Nanobody edits against an NtrC family response regulator

Target, a DNA-binding NtrC family response regulator from Pseudoxanthomonas (possibly a single domain of it): MEKVRRVLFVEDEPDIAEVVADALSSEGFEVCVAANGRDALELLHTGIPFDSVITDVSMPDGVSGIDVAHEAARLNPAAKIIVASGHQLGHLPQLPERFEFIPKPYRLMGLLNAIS

Starting binder, a 113-residue nanobody: EVQLVESGGGVVQPGGSLRLSCVASRIIVAGRAMAWYRQTPGNQRDWLATIIAGNITGYADSVKGRFTVSRDNAKNTVYLQMNSLRPEDTALYYCRDLSRSYWGQGTLVTVSS

A model of the two together, with the target as the first chain:
Amino acid sequence: MEKVRRVLFVEDEPDIAEVVADALSSEGFEVCVAANGRDALELLHTGIPFDSVITDVSMPDGVSGIDVAHEAARLNPAAKIIVASGHQLGHLPQLPERFEFIPKPYRLMGLLNAIS
Amino acid sequence: EVQLVESGGGVVQPGGSLRLSCVASRIIVAGRAMAWYRQTPGNQRDWLATIIAGNITGYADSVKGRFTVSRDNAKNTVYLQMNSLRPEDTALYYCRDLSRSYWGQGTLVTVSS
Repeated sequence: MEKVRRVLFVEDEPDIAEVVADALSSEGFEVCVAANGRDALELLHTGIPFDSVITDVSMPDGVSGIDVAHEAARLNPAAKIIVASGHQLGHLPQLPERFEFIPKPYRLMGLLNAIS
Repeated sequence: EVQLVESGGGVVQPGGSLRLSCVASRIIVAGRAMAWYRQTPGNQRDWLATIIAGNITGYADSVKGRFTVSRDNAKNTVYLQMNSLRPEDTALYYCRDLSRSYWGQGTLVTVSS
């Protein structure tokens, strides 16, 4: 039985969010989009079981993607966590090794490969 | 362009019931993650209920047991059945397509004696 592939995608730029959400949906993912960190935390707390979370580090509402990533990992220890950043990894807070980092700007196929 | 149109709001007495409808166009609600939110003046929108693939539902503690989310795929419509309404439920109610973060315009519910 093929398992449900549900993704929380956190992105504050609407045009990027639309393009990536379309691509994820085309690959068979069930996508939920959050526009900022507060929205993302609220969706994580809805009881929706997310298998993957893709989040931007810097978001306009003061909740970082790092905070979202930690909460997602806490709620589902098996979740795949992908953090996208324009900063090099060494400039980020100390993070679990299980988090996968992708540099911005990322290619869409690179993101799709990372989440697969 | 995607449109979500909420309806069914109105004035009701405490303890009453209302059913809100959200009719979608240019998307198919079947199997899609959809949600209801509400907003009071001066506050952020609060999540209330979610329906996702397989008709799995979830509710905020403040409405659990009183509100029920459902959908009619033939009508491309999502519903929020609201029972045992309280004055605190007075708000503007929004339907949301979680897959793209699209929002409706809202429908007003007023609960007053």

The site took in the target's strand from E30 to A34, the neighbouring R6, a helix bearing E18, A21, D22 and S25, and a helix from R38 to T46 leading into the loop at G47 and I48. The starting binder laid CDR3 along the strand and CDR2 against I48, with its framework near R38, E42 and T46. Numbering is sequential along each chain, with no antibody scheme, and all edits were to the binder. Every structure and binding outcome here was predicted by computer, and none was measured.

Step 1 tried I52T, I56R and S101N, and predicted binding dropped sharply. In CDR2, I52 had rested on the target's I48 and I56 had made no stable contact, while S101 in CDR3 had touched the target's V33. The variant could not be placed reliably, so its contacts offered no explanation.

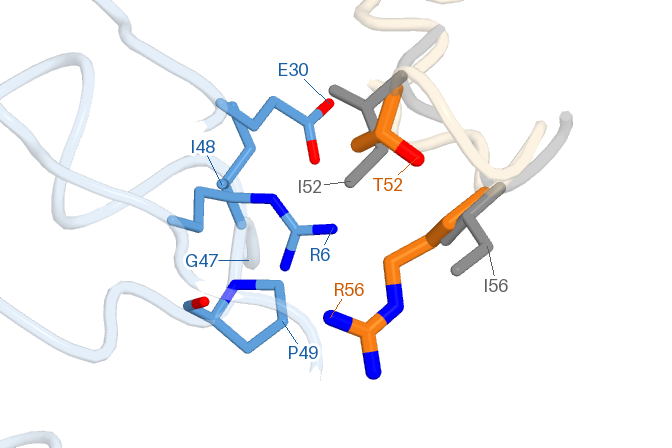
I52T and I56R laid onto the earlier pose near target R6, E30 and I48, with old side chains gray, new ones orange and target residues blue. In every panel, a dashed line is a polar contact in that particular model; the discussion ignores those that don't recur across predictions.

In step 2, R100E was predicted to make a far poorer binder than the best design so far, still the start. R100, in CDR3, had lain against the target's A21, formed a salt bridge with D22 and hydrogen-bonded to S25. No dependable pose emerged, plausibly because glutamate replaced the attraction to D22 with repulsion.

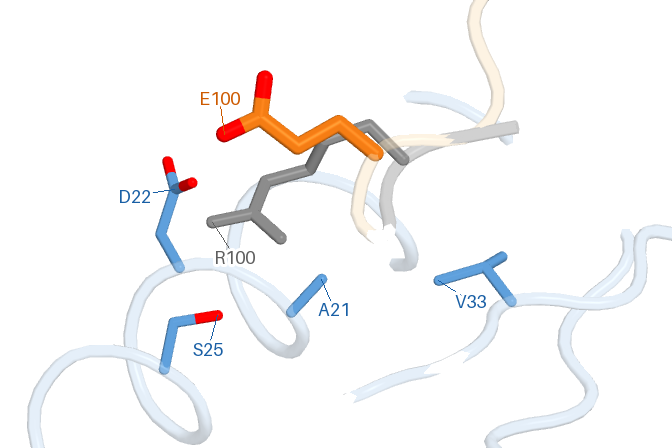
R100E laid onto the earlier pose, with target A21, D22 and S25.

Step 3 compared I52Y, L98W and R100H with the start, and the computed result was much worse. L98, in CDR3, had nestled against the target's C32 and L43 while its backbone paired with V33. Tryptophan may have been too bulky there, and histidine too short and weakly charged to replace R100, but the pose was uncertain and the three edits could not be separated.

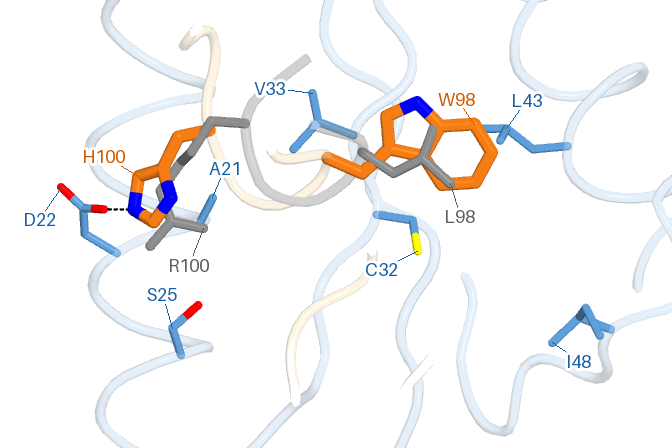
L98W and R100H, with target D22, S25, C32 and L43.

Relative to the start, step 4's variant with I52F, G58S and R96K was predicted to bind worse. F52 spread across the target's R6, E30 and I48, and S58 turned a glancing CDR2 contact with target T46 into a hydrogen bond to its backbone. In CDR3, however, K96 kept neither the arginine's salt bridge to target D39 nor its hydrogen bond to the V33 backbone, and R100 lost hold of target A21 and S25. The CDR3 losses may have outweighed the CDR2 gains.

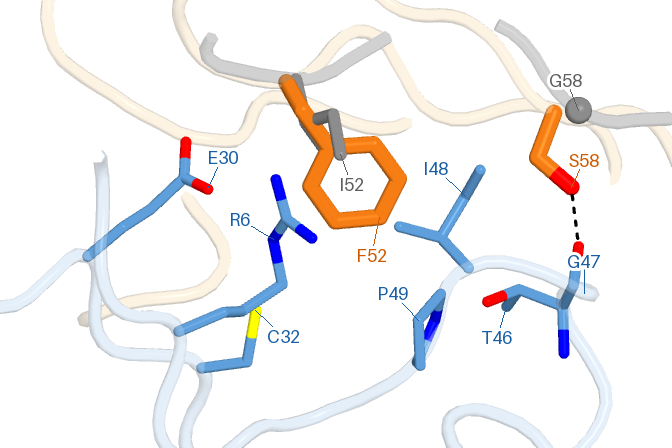
I52F and G58S, with target R6, E30, T46 and I48.

Step 5, with G31T, G58R and S101N, looked like an improvement in the prediction. R58 lay against the target's G47 and hydrogen-bonded to its backbone. N101 touched target V33 as serine had, and T31 in CDR1 gave up the glycine's faint contact with target E30. The framework lost hydrogen bonds to target R38 and E42, but its D46 also ceased to sit near the like-charged E42. No single edit could be credited, and all three were carried forward.

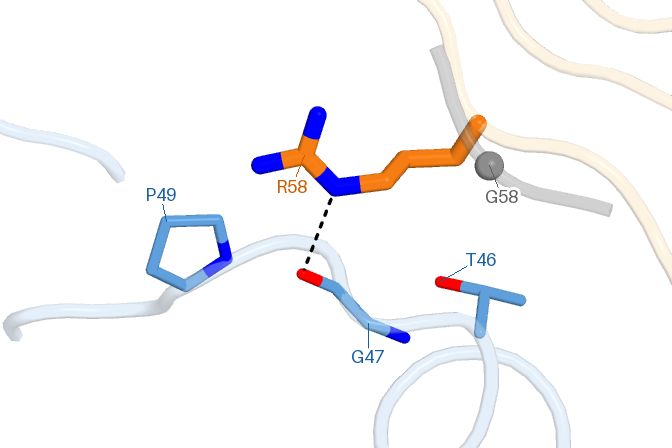
G58R, with target T46, G47 and P49.

Step 6 tried T50S, and predicted binding held about steady. Without threonine's methyl group, this CDR2 residue only grazed the target's I48. The binder's I52 and A53 picked up contacts with target R6 and V4 respectively, which may have compensated. The edit was not kept.

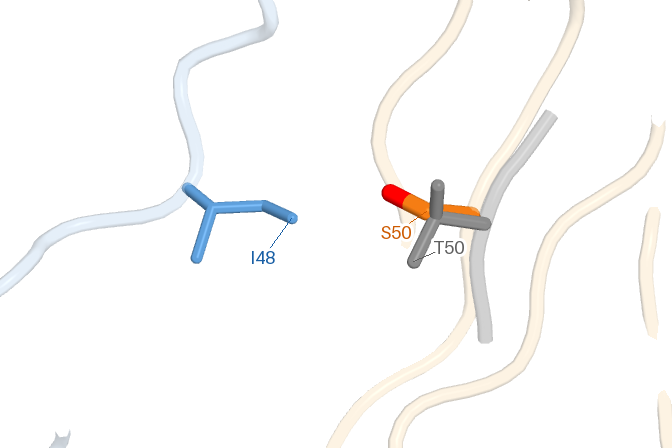
T50S, with target I48.

Against the best design so far, L98I in step 7 was predicted to leave a much weaker binder. Leucine had fitted against the target's C32 and L43, and its isomer gave no reliable pose. Isoleucine is similarly hydrophobic but branches next to the backbone, which suggested that shape mattered here, perhaps for the backbone pairing with target V33.

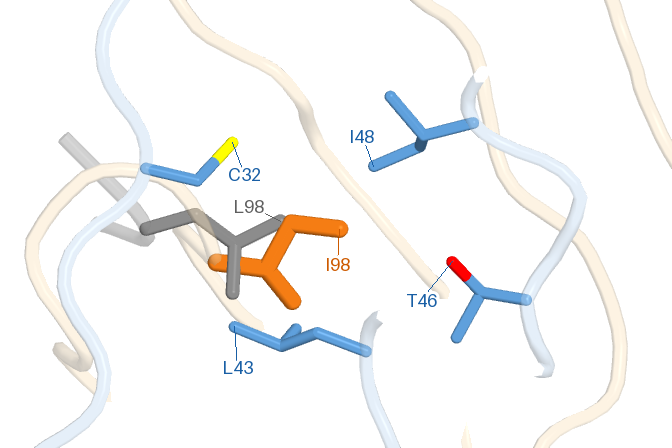
L98I, with target C32, L43 and I48.

For step 8, L98I with R100I and Y102L, the computed outcome was far worse. Besides repeating the edit at 98, it removed the side chains that bonded to the target's D22 and S25 (R100) and E18 (Y102). The complex was not convincingly modelled. Since L98I had been so costly alone, this said little about the other two edits.

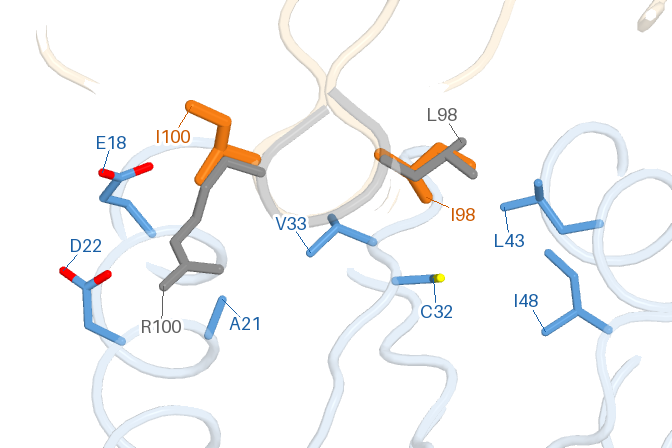
L98I and R100I laid onto the earlier pose, with target A21, D22, C32 and L43.

The A33L, T50F and R96Y variant of step 9 was expected to bind far worse than the best design so far. A33 in CDR1 had just brushed the target's C32, T50 had rested on I48, and R96 had linked D39 and the V33 backbone. Tyrosine could not supply that salt bridge, though with no settled pose the cause stayed open.

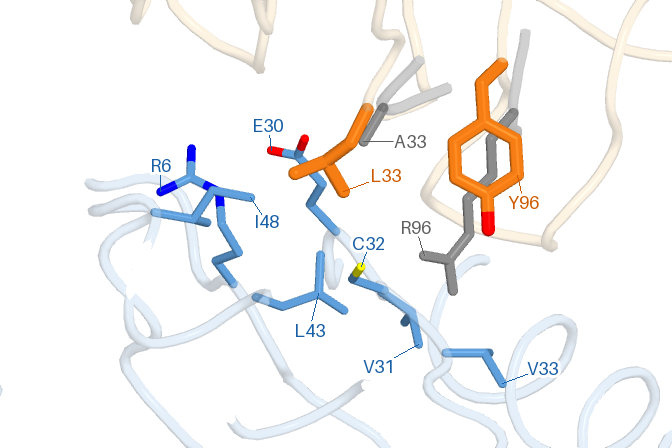
A33L and R96Y, with target E30, C32, V33 and L43.

In step 10, A33F with T50S looked like a wash in the prediction. F33 filled far more space than alanine, meeting the target's R6, E30, C32, I48 and F50, and S50 hydrogen-bonded to the target's T46 backbone. The binder shifted, and its R96 left target D39 and V33 for a salt bridge with E42, which the framework's Y37 also reached. A backbone hydrogen bond from binder A53 to target E30 was lost. Gains and losses apparently balanced, and neither edit was kept.

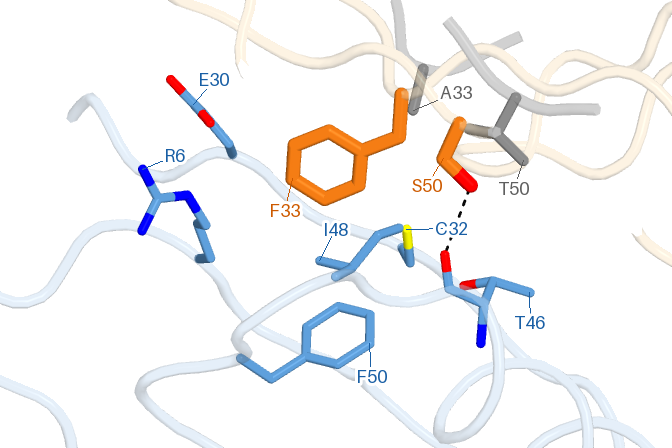
A33F and T50S, with target R6, E30, C32, T46, I48 and F50.

Step 11 tried S99G, R100Y and Y102I, and modelled binding fell steeply. S99 had hydrogen-bonded to the target's V31 backbone, while R100 and Y102 had held the acidic helix at target D22 and E18. No trustworthy pose remained. Losing these polar side chains together, with a more flexible glycine in CDR3, was a plausible cause.

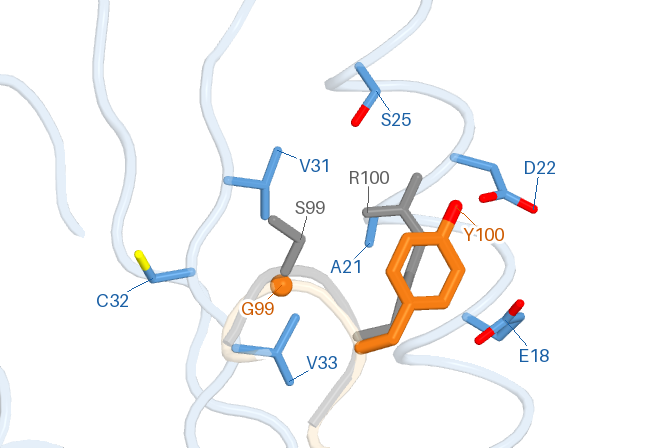
R100Y and S99G laid onto the earlier pose, with target D22, S25 and V31.

In step 12, I52E, S99L and Y102K were predicted to give a much poorer binder than the best design so far. I52 had by then only skimmed the target's R6 and E30. Leucine had no hydroxyl to offer target V31, and although lysine might in principle pair with target E18, no clear pose formed to show it.

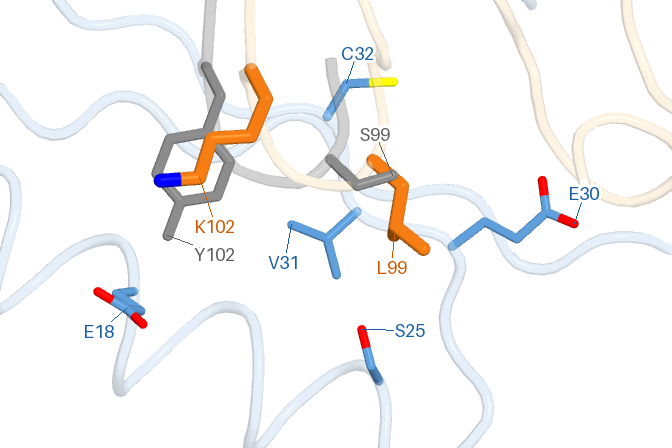
S99L and Y102K, with target E18, S25 and V31.

Step 13, L98D with S99K, was computed to be far worse. It put charges where the binder had packed against the target's C32 and L43 and bonded to the V31 backbone. The pose was unresolved, but burying aspartate in leucine's nonpolar seat would be expected to cost heavily.

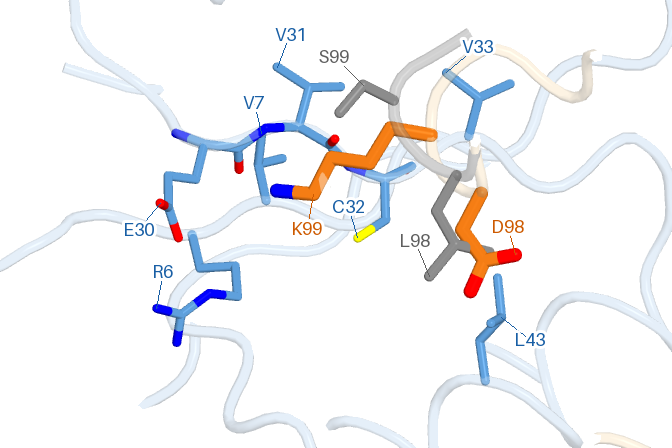
L98D and S99K laid onto the earlier pose, with target V31, C32 and L43.

Relative to the best design so far, step 14's variant with R96F and R100P was predicted to bind much worse. Both arginines went, and with them the means of forming salt bridges to the target's D39 and D22. Proline may also have distorted CDR3, although no firm pose was available to check.

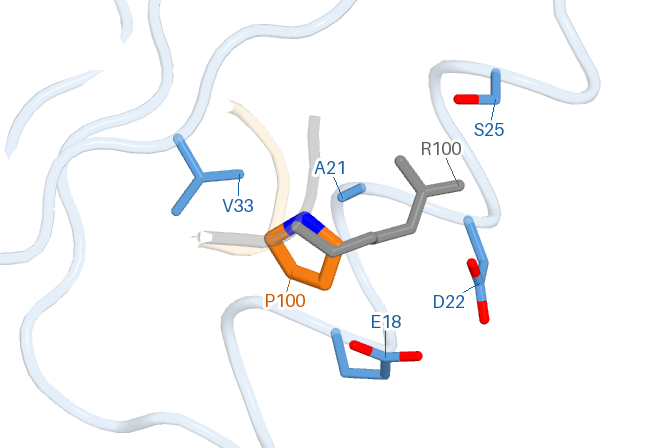
R100P laid onto the earlier pose, with target A21, D22 and S25.

T50F, in step 15, looked like an improvement by the model's reckoning. Threonine had reached only the target's I48, whereas the ring covered T46, G47 and I48, probably burying more of that loop. Binder I52 and A53 gained contacts with target R6 and V4, though L98 slipped off target L43. The edit was carried forward. Its effect alone implied that the loss in step 9 involved A33L or R96Y.

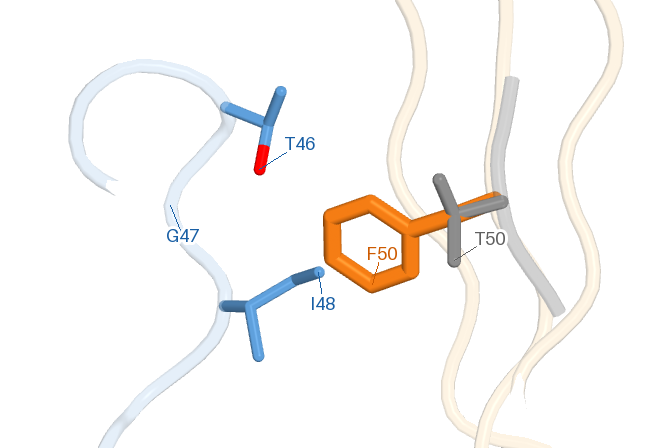
T50F, with target T46, G47 and I48.

Step 16 tried S99I and Y102G, and predicted binding dropped a long way. I99 packed against the target's P14, E18 and V33 in place of the serine's hydrogen bond to V31, and G102 lost the tyrosine's bond to E18. Binder A53, R58 and R100 also came away from target V4, G47 and A21. The new nonpolar contacts seemingly could not replace the polar ones.

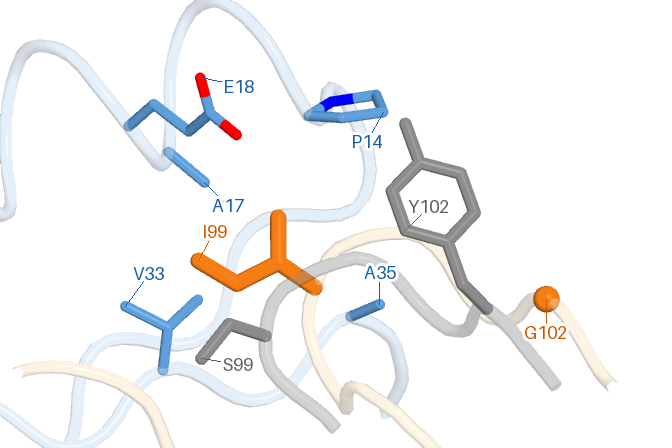
S99I and Y102G, with the old binder laid onto the new pose, near target P14, E18 and V33.

Against the best design so far, step 17's A53Q, S99I and R100K were predicted to weaken the binder greatly. A53 in CDR2 had touched the target's V4 and bonded through its backbone to E30. Lysine kept the charge facing target D22 but lacked arginine's reach and hydrogen-bonding range. With S99I also present and the pose in doubt, its share of the loss was unknown.

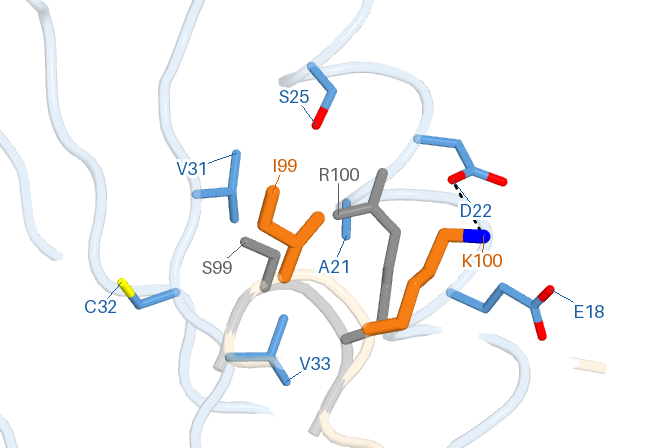
R100K and S99I, with target D22, S25 and V31.

For step 18, I52K with R100Y, the computed verdict was far worse. I52 had lain against the target's R6, so lysine could have brought like charges together, while tyrosine could not form R100's salt bridge to target D22. Either might explain why the variant found no reliable placement.

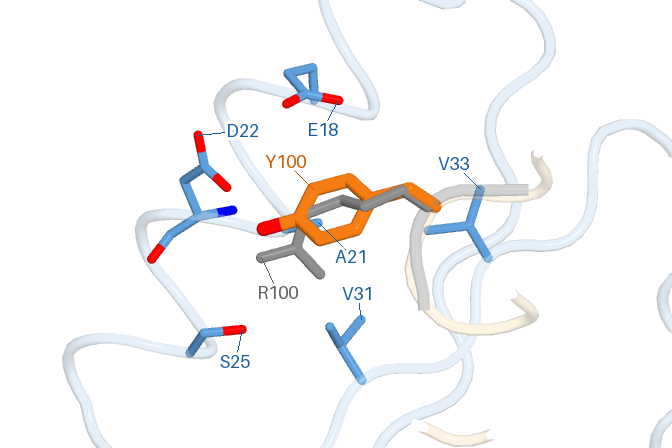
R100Y laid onto the earlier pose, with target A21, D22 and S25.

Relative to the best design so far, step 19's variant with A53S and R58G was predicted to bind better. S53 gave up alanine's contact with target V4, kept the backbone bond to E30 and added hydrogen bonds to R6 and E30, fitting partners for a hydroxyl that can both donate and accept. Restoring G58 removed the arginine's contacts with target T46 and G47, while binder I52 regained target I48 and L98 regained L43. The serine was a likely contributor, but neither edit was tested alone. Both were kept.

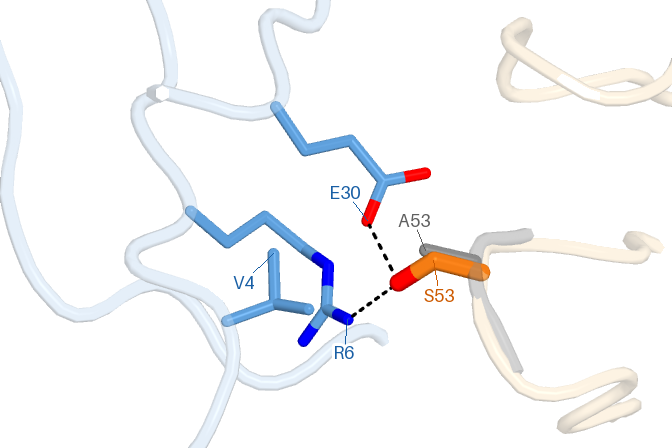
A53S, with target V4, R6 and E30.

That design was the overall best, differing from the start by G31T, T50F, A53S and S101N. It was predicted to bind far better than the start, with a confidently modelled interface.

Final binder: EVQLVESGGGVVQPGGSLRLSCVASRIIVATRAMAWYRQTPGNQRDWLAFIISGNITGYADSVKGRFTVSRDNAKNTVYLQMNSLRPEDTALYYCRDLSRNYWGQGTLVTVSS

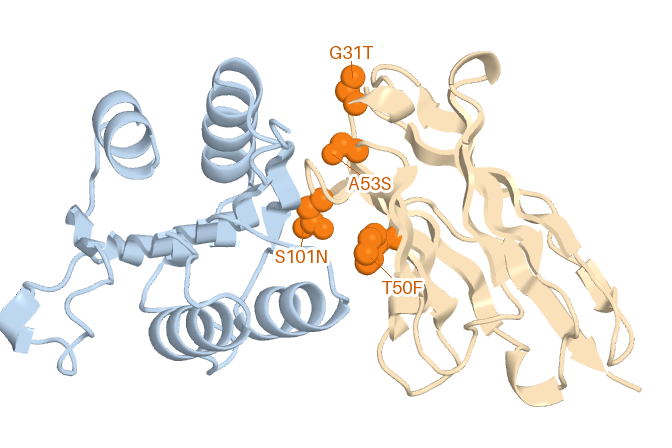
The whole final complex, with the target pale blue, the binder pale orange and the side chains that differ from the start as orange spheres.

The predictions favored an intact CDR3 along the target's strand. This meant leucine at binder position 98 against target C32 and L43, and arginine at 100 for target D22 and S25, the two positions where single edits were very costly. They also favored arginine at 96 for target D39, serine at 99 for the V31 backbone and tyrosine at 102 for E18, although these were changed only in combination.

The room for predicted gains lay mainly in CDR2. Phenylalanine at 50 over the target's T46 to I48 was the one benefit isolated by a single edit. A small hydroxyl at 53 appeared to suit target R6 and E30, isoleucine at 52 was never bettered, and 58 did not need a side chain. The predictions argued against an acid facing target D22, a change of shape or added charge at 98, and trading CDR3's polar bonds for extra nonpolar contact.